The binder covers a mixed surface on a sulfurtransferase from an unclassified gammaproteobacterium: a greasy N-terminal helix, a loop bearing a cysteine and an arginine, and neighboring helices with both charged and nonpolar side chains. The binder itself is a 70-residue miniprotein that presents two helices to this surface. All the structures here, and every gain, loss or tie, come from computation rather than measurement.

Target sequence: MKNKVAFLSLIFISVIALSNMDSFKNPNNDQLSKIKVISVIELNNINQKINSNNLLLDVRTEEEFNLGHIPNAINIPHELLLNNLTTLNKHKEKNIYVYCRSGPRASLVINKLLSNGFNNIIDVEGDFLSWVNAELPIEKPE

Starting binder sequence: SLEAELRTLLRLRDIVRRERRRRVEAKAAKPPKPVKSPAERISDAIDDMLADIREMLDVAIYRVKEAIAQ

Predicted structure:
Amino acid sequence: MKNKVAFLSLIFISVIALSNMDSFKNPNNDQLSKIKVISVIELNNINQKINSNNLLLDVRTEEEFNLGHIPNAINIPHELLLNNLTTLNKHKEKNIYVYCRSGPRASLVINKLLSNGFNNIIDVEGDFLSWVNAELPIEKPE
Amino acid sequence: SLEAELRTLLRLRDIVRRERRRRVEAKAAKPPKPVKSPAERISDAIDDMLADIREMLDVAIYRVKEAIAQ
């Protein structure tokens, strides 16, 4: 009982502290204002026409991906990409659509990609939450 | 120090990650219902809050790591 109250208090204090951080409100946006943005409705329309020149990148955790993801998405968690982009080197010329759950992780990855010579990055507006709210098709591995 | 703050953030993320896993496993042990009760809707809201907190911690952790690297 006492530990559960301390746990909830710690989470509540953490949420308040994070809400007041500049990085949460506006984490890193100079490059983000210059990139293409696509709605989940528009993404759904083009996703049905598979094209080897496009990559749909889910940067959520493997656990989140396994519970459901946008069809045809490839999962590479944001921490791996922020540490090392070599897994994406062969896709540098592709149109890369990036999403996470609600935006913050995708923004970190997009900034890293833009800083490393990836020029065809598209931000998925509203991320997976908007996809689910629009009741669009969800895929699960196996 | 920044390193101490990083350790605290990593511990908080581990706590949230473990609680999220526990809740997923507990829900998998019960059959789903076609209509959600008020208690189930509250449980879903807690899951959403934990996911929000996890995302905020991921950003904070990256920012502190970035500051340490400077």
């Amino acid at each position: 009982m006492k530990n559960k109250v301390a746990f909830l208090s710690l989470i509540f204090i953490s949420v308040i502290a994070l809400s007041n951080m500049d990085s949460f409100k506006n984490p890193n946006n100079d490059q983000l204002s210059k990139i293409k943005v696509i709605s989940v409705i528009e993404l759904n329309n083009i996703n049905q026409k598979i094209n080897s020149n496009n990559l749909l990148l889910d940067v959520r955790t493997e656990e989140e991906f396994n519970l459901g993801h946008i069809p045809n998405a490839i999962n590479i968690p944001h921490e791996l990409l922020l540490n090392n982009l070599t897994t994406l080197n062969k896709h540098k010329e592709k149109n890369i659509y990036v999403y996470c759950r609600s935006g913050p992780r995708a923004s970190l990855v997009i900034n890293k990609l833009l800083s490393n010579g990836f020029n065809n990055i598209i931000d998925v507006e509203g991320d997976f939450l908007s996809w689910v709210n629009a009741e669009l098709p969800i895929e699960k591995p196996e | 120090s920044l390193e101490a703050e990083l350790r605290t953030l990593l511990r908080l993320r581990d706590i949230v990650r473990r609680e999220r896993r526990r809740r997923v496993e507990a829900k998998a042990a019960k059959p789903p219902k076609p209509v959600k009760s008020p208690a189930e809707r509250i449980s879903d809201a807690i899951d959403d809050m934990l996911a929000d907190i996890r995302e905020m911690l991921d950003v904070a952790i990256y920012r502190v790591k970035e500051a340490i690297a400077q």

Each step makes one or two substitutions in the running best and is compared with it. The first is E55M/Y62W. Binder E55 forms salt bridges with target R101 and R105 and hydrogen bonds to the side chain and backbone of S102, while binder Y62 rests on target L82 and L108. Computed binding goes down sharply, and the model cannot place the variant with confidence. Methionine cannot replace that polar network, which is a plausible cause, but the larger ring at 62 may contribute too.

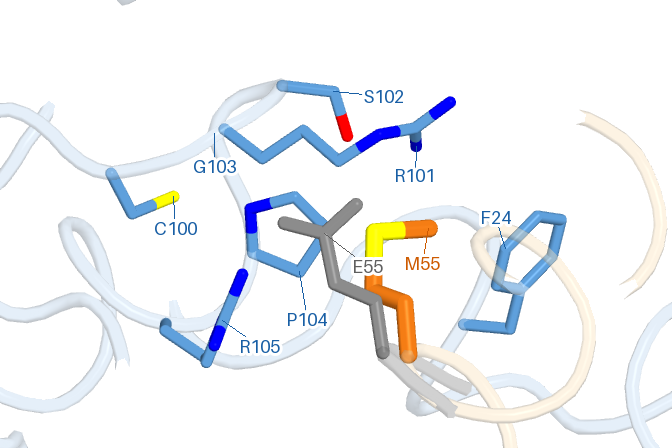
E55M laid onto the earlier pose near target R101, S102 and R105, with the old side chain gray, the new one orange and target residues blue. Only one of the repeated predictions is pictured each time, with dashes for its possible hydrogen bonds; only those that persist from model to model count as bonds in the text.

Next comes R54K, at a binder arginine that only grazes target T61. The substitution is predicted to be deleterious, and no reliable pose emerges. Lysine keeps the charge and the arginine has little contact to lose, so the contacts don't explain this result.

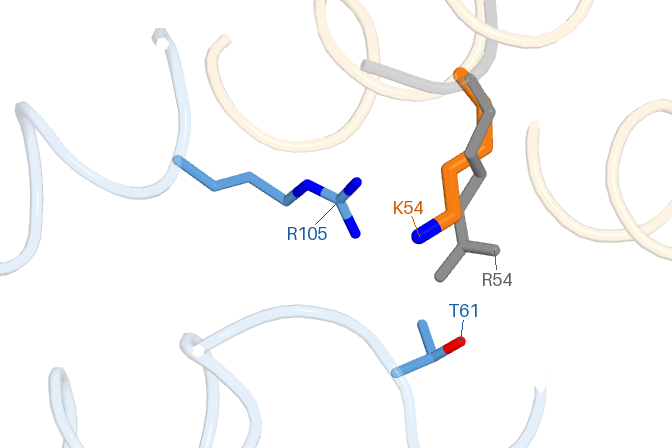
R54K with target T61 and R105.

R21F replaces a first-helix arginine that forms a salt bridge with target E63. The calculation scores it as about neutral. The phenylalanine finds no lasting partner on the target, which suggests that this particular salt bridge adds little. The starting design remains the running best.

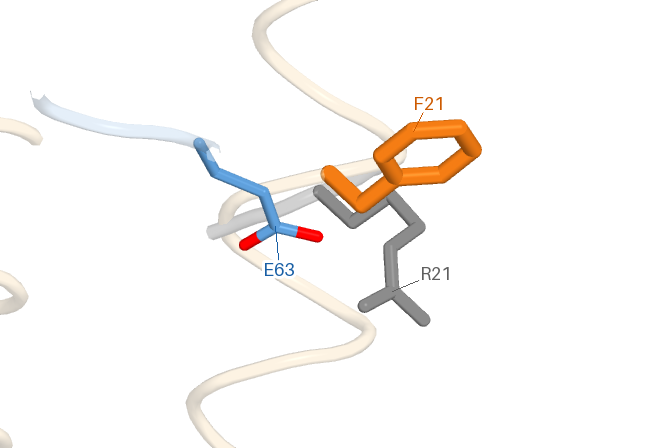
R21F with target E63.

L50R/V59W changes two nonpolar residues of the second helix: binder L50 brushes target I11, and binder V59 sits against target P104. The variant is much less likely to bind, by the model, and has no dependable pose. A charge beside the greasy helix could be responsible, as could a bulky indole in a space that fits valine, and this step cannot separate them.

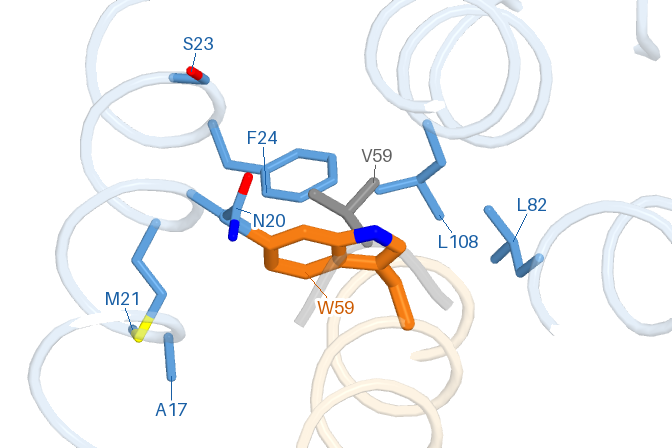
V59W with target residues including M21, S23 and F24.

A51G removes the methyl group that binder A51 lays against target R101. Computed binding goes up, and this becomes the running best. The glycine hardly touches R101. Elsewhere, binder R20 gains a salt bridge with target E64, binder R63 leaves target S23, and binder R20 and R54 come near the like charges of target R101 and R105, respectively. Glycine usually costs helix stability, so the gain may come from letting the helix settle differently against the R101 loop.

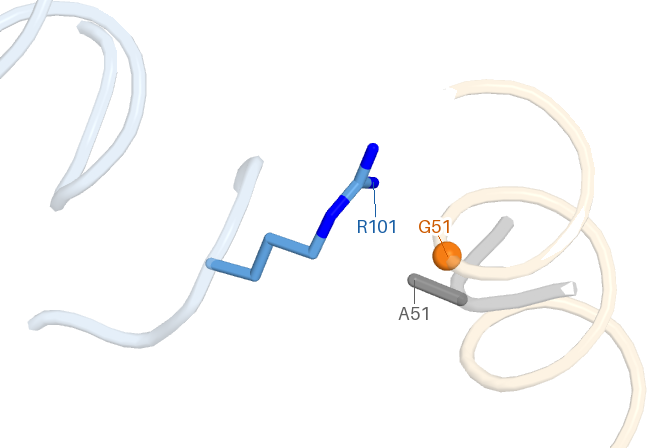
A51G with target R101.

With G51 in place, D52E lengthens the binder aspartate that forms a salt bridge with target R101. The calculation disfavors it. The glutamate keeps the bridge, lies along R101 and adds a hydrogen bond to target S102, but the pose shifts. Binder E55 loses its own packing and salt bridge with R101, though it gains a hydrogen bond to the backbone of target R105. The longer acid seems to win its contacts at its neighbor's expense.

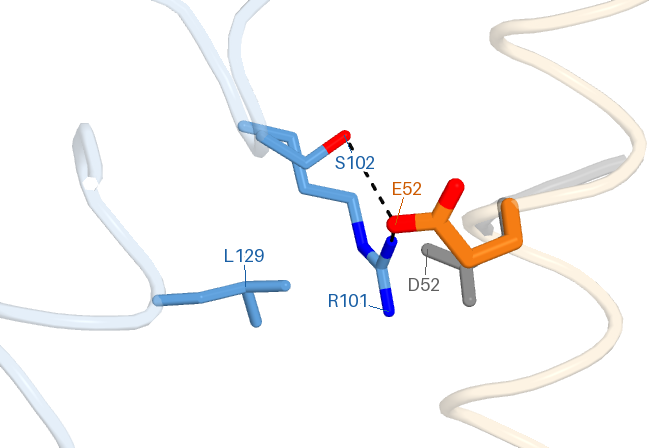
D52E, with the old binder laid onto the new pose, beside target R101, S102 and L129.

R13K/Y62V alters binder R13, which pairs with target E79, and binder Y62, which spans target L82 and L108. This pair is predicted to be strongly deleterious. The lysine still bridges to E79, but the valine reaches only L108. In the shifted pose, binder I53 and L57 pick up target F12 and V15, while binder K65 loses a salt bridge it had with E79. Poorer coverage of the two leucines is a likely cause, though the lysine's share is unknown.

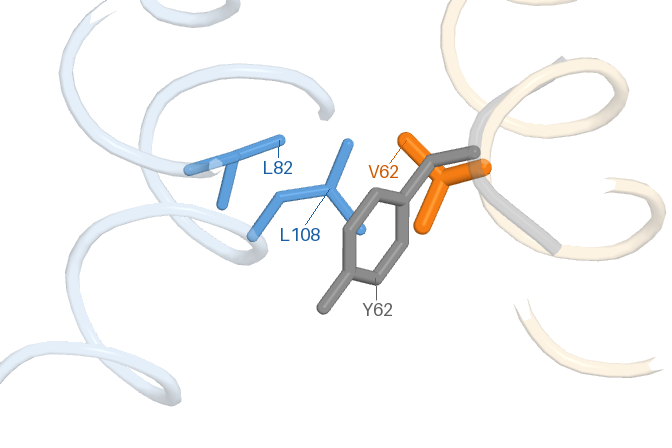
Y62V with target L82 and L108.

D52L puts a nonpolar side chain of similar size in place of the aspartate paired with target R101. Computed binding drops steeply. The leucine makes only glancing contact with the arginine, so the missing charge pair is the probable reason.

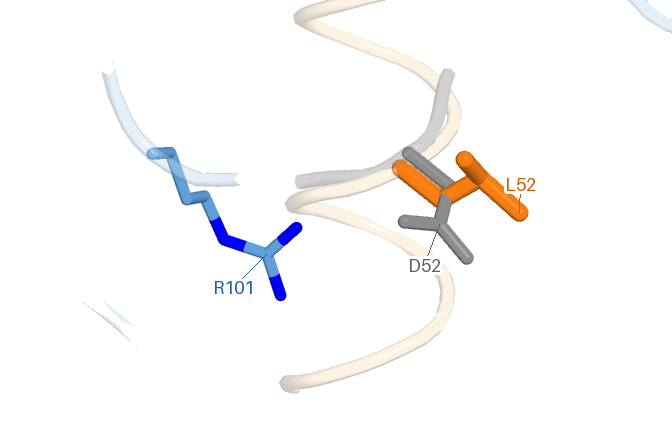
D52L with target R101.

I61M changes a binder isoleucine that is barely in contact with target E79. By the model, the variant is far less likely to bind, and its placement is uncertain. Such a slight contact doesn't account for so large an effect.

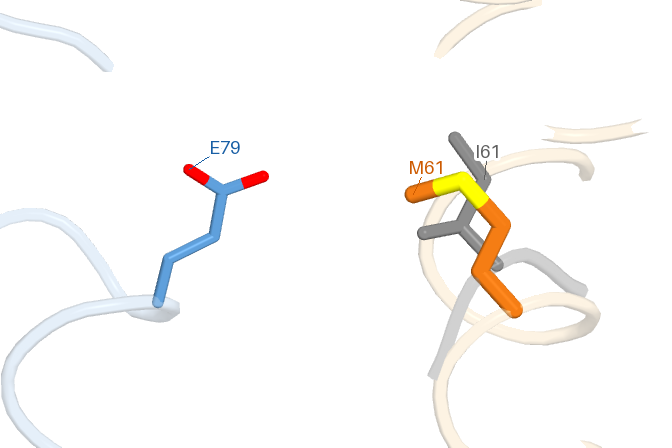
I61M with target E79.

Y62E swaps the tyrosine lying on target L82 and L108 for an acid. It is heavily disfavored by the calculation. The glutamate still touches both leucines, but the pose moves and binder K65 loses its salt bridge with target E79. A carboxylate is probably a poor cover for a nonpolar patch, particularly with the acidic E79 nearby.

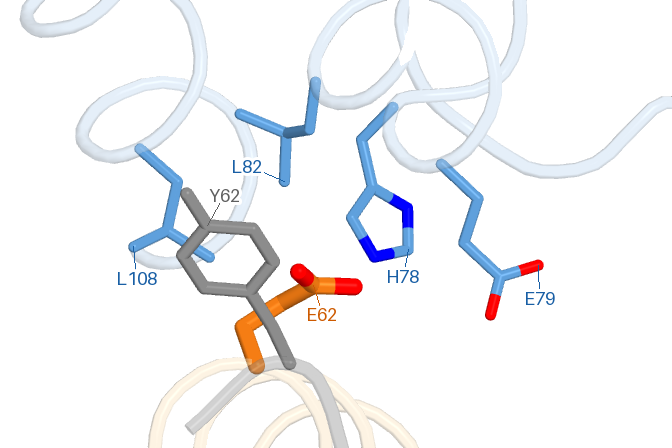
Y62E with target H78, E79, L82 and L108.

L57W/Y62M enlarges binder L57, which has no consistent target contact in the running best, and puts methionine in place of the tyrosine on target L82 and L108. Computed binding falls a long way, leaving no trustworthy pose. Either substitution could be at fault. Still, the result fits a preference for tyrosine at 62, since the variants carrying tryptophan, valine, glutamate or methionine there all fare much worse, although only glutamate is tested alone.

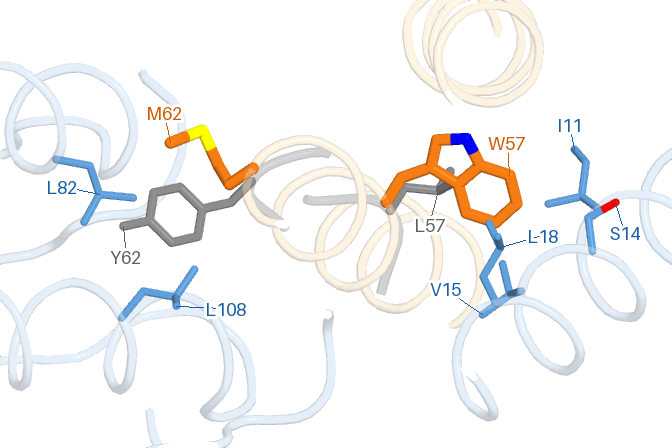
L57W/Y62M with target residues including V15, L18, L82 and L108.

D52A trims the aspartate that pairs with target R101 to a methyl group. The predicted effect is severely deleterious. The alanine scarcely reaches R101, and the pose shifts. Binder R54 moves away from the like charge of target R105, but that evidently does not compensate. Taken together, the variants at 52 suggest that charge matters most and length comes second: both uncharged replacements cost more than glutamate does.

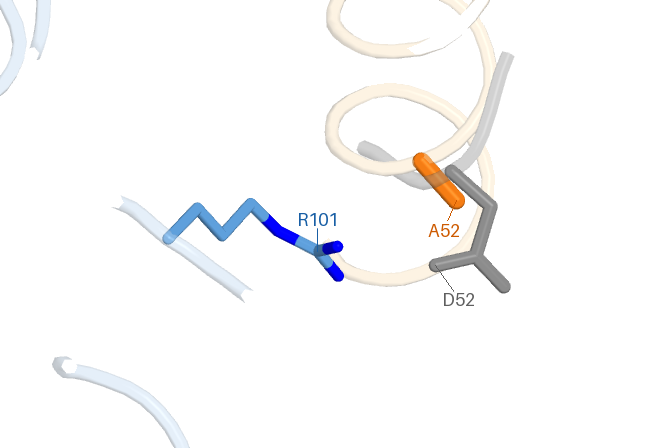
D52A with target R101.

A60R places a long, charged side chain where binder A60 touches target L18. The calculation favors it, so the running best now carries A51G/A60R. The arginine holds no steady contact with the target, but the pose shifts and binder R54 is no longer close to target R105. Relief of that repulsion may help. The same relief accompanies D52A, however, so the contacts explain the gain only in part.

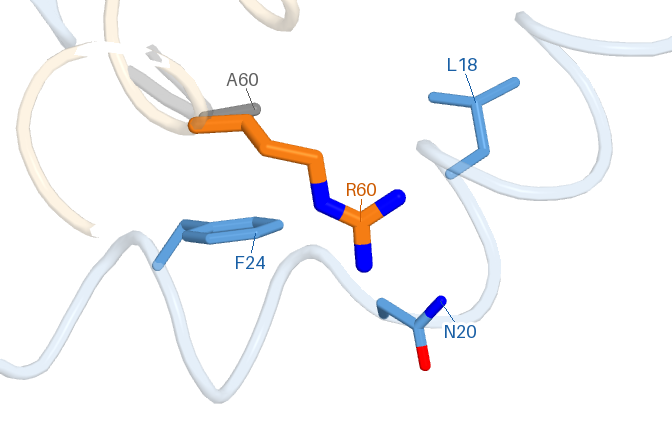
A60R with target L18, N20 and F24.

G51W/V59L adds bulk at two places. Binder G51 just skims target R101, and binder V59 now touches target F24 as well as P104. The model rates this variant as much less likely to bind and cannot settle on a pose. Since glycine does better than alanine at 51, crowding by tryptophan is a reasonable guess. The leucine may also hurt, as both variants that enlarge V59 do poorly, though each has a second substitution.

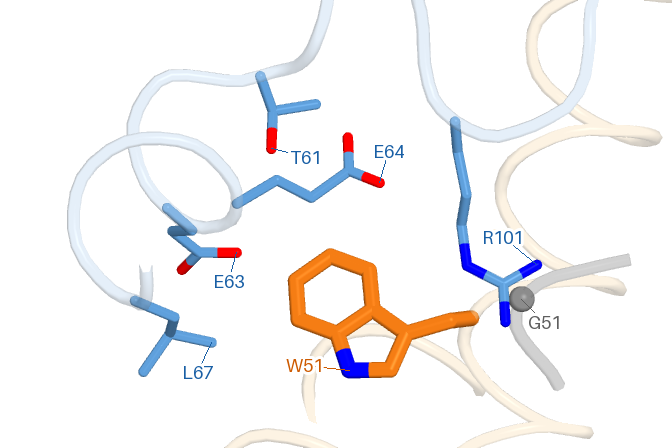
G51W with target T61, E63, E64, L67 and R101.

D58E extends a binder aspartate that lies against target H78 and R105 and, in the running best, forms a salt bridge with R105. Computed binding goes down by a wide margin. The glutamate gains a hydrogen bond to H78, but it gives up the bridge and approaches the like charge of target E79. Binder E55 loses its salt bridge with target R101 and trades a backbone hydrogen bond at S102 for one at R105, and binder K65 lets go of E79. As at 52, one extra methylene appears to upset the surrounding polar network.

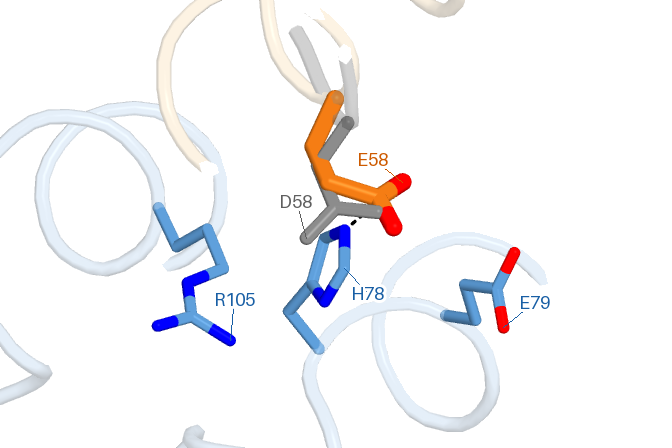
D58E with target H78, E79 and R105.

R13Y exchanges the binder arginine paired with target E79 for an aromatic residue. The substitution is strongly disfavored by the calculation. The tyrosine merely brushes target T61, and the pose shifts, bringing binder I15 and E19 onto target F7 and binder I53 onto target V15. That added packing apparently cannot make up for the lost salt bridge, in contrast with the bridge at binder position 21, which goes at no clear cost.

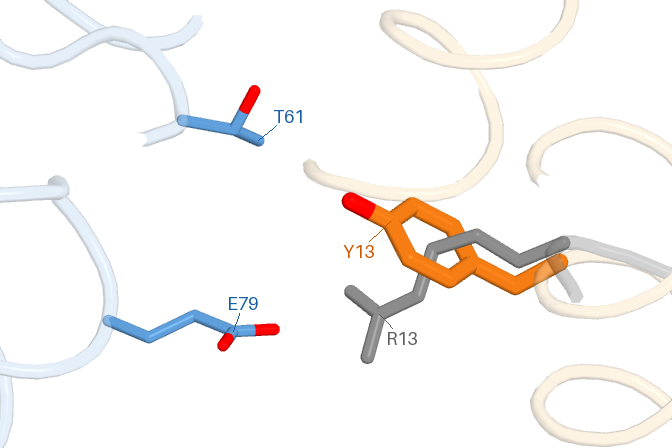
R13Y with target T61 and E79.

D48N/I53W changes binder D48, which has a backbone hydrogen bond with target R101, and binder I53, which touches target I11 and V15 in the starting design but has no stable contact in the running best. The pair is predicted to be beneficial and is carried forward. The asparagine keeps the hydrogen bond, and the tryptophan lies across target L8, I11 and F12. A broad indole suits that greasy helix and could well explain the gain, but neither substitution is tested alone, so the credit stays with the pair.

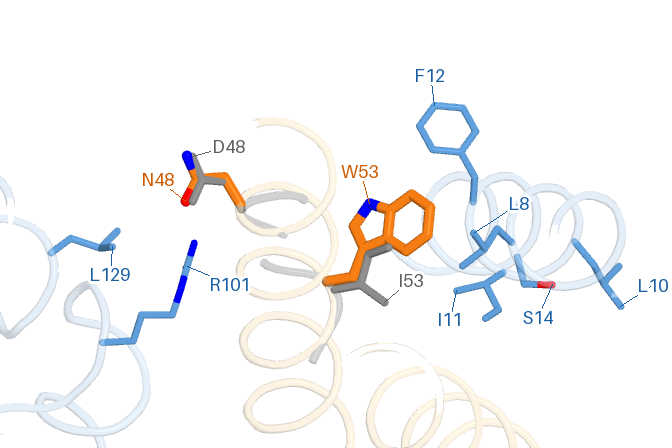
D48N/I53W with target residues including L8, I11, F12 and R101.

The best design overall carries D48N/A51G/I53W/A60R. It is far more likely to bind than the starting design, by the model, and its interface is predicted with confidence. In this complex, binder R60 does find a partner, resting against target M21.

Final binder sequence: SLEAELRTLLRLRDIVRRERRRRVEAKAAKPPKPVKSPAERISDAIDNMLGDWREMLDVRIYRVKEAIAQ

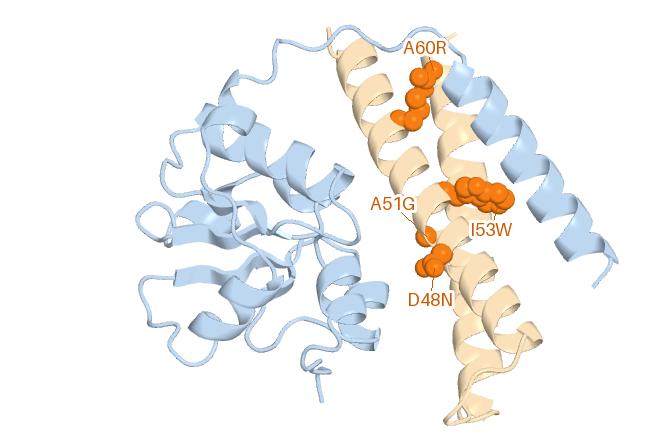
The whole final complex, with the target pale blue, the binder pale orange and the side chains that differ from the start as orange spheres.

For this target, the predictions favor a row of acids on the binder's second helix facing target R101 and R105. Aspartate is preferred at binder positions 52 and 58, and E55 sits between them, bridging both arginines and hydrogen bonding to target S102. Next to this row, the model prefers glycine to alanine at 51. Target E79 calls for positive partners, supplied by binder R13 and K65, while the bridge from binder R21 to target E63 looks dispensable.

Around that polar center, the predictions favor tyrosine at binder position 62 over target L82 and L108, and arginine at 60 near target M21. Tryptophan at 53, covering target L8, I11 and F12, is favored together with asparagine at 48. Valine at 59 against target P104 is worth keeping, as are binder R54 and I61, although the contacts give no clear reason for those two. The calculations argue against lengthening the aspartate at 52 or 58, removing the charge at 13 or 52, and placing an acid on the leucine patch. With less certainty, they also argue against adding bulk at 51 or 59.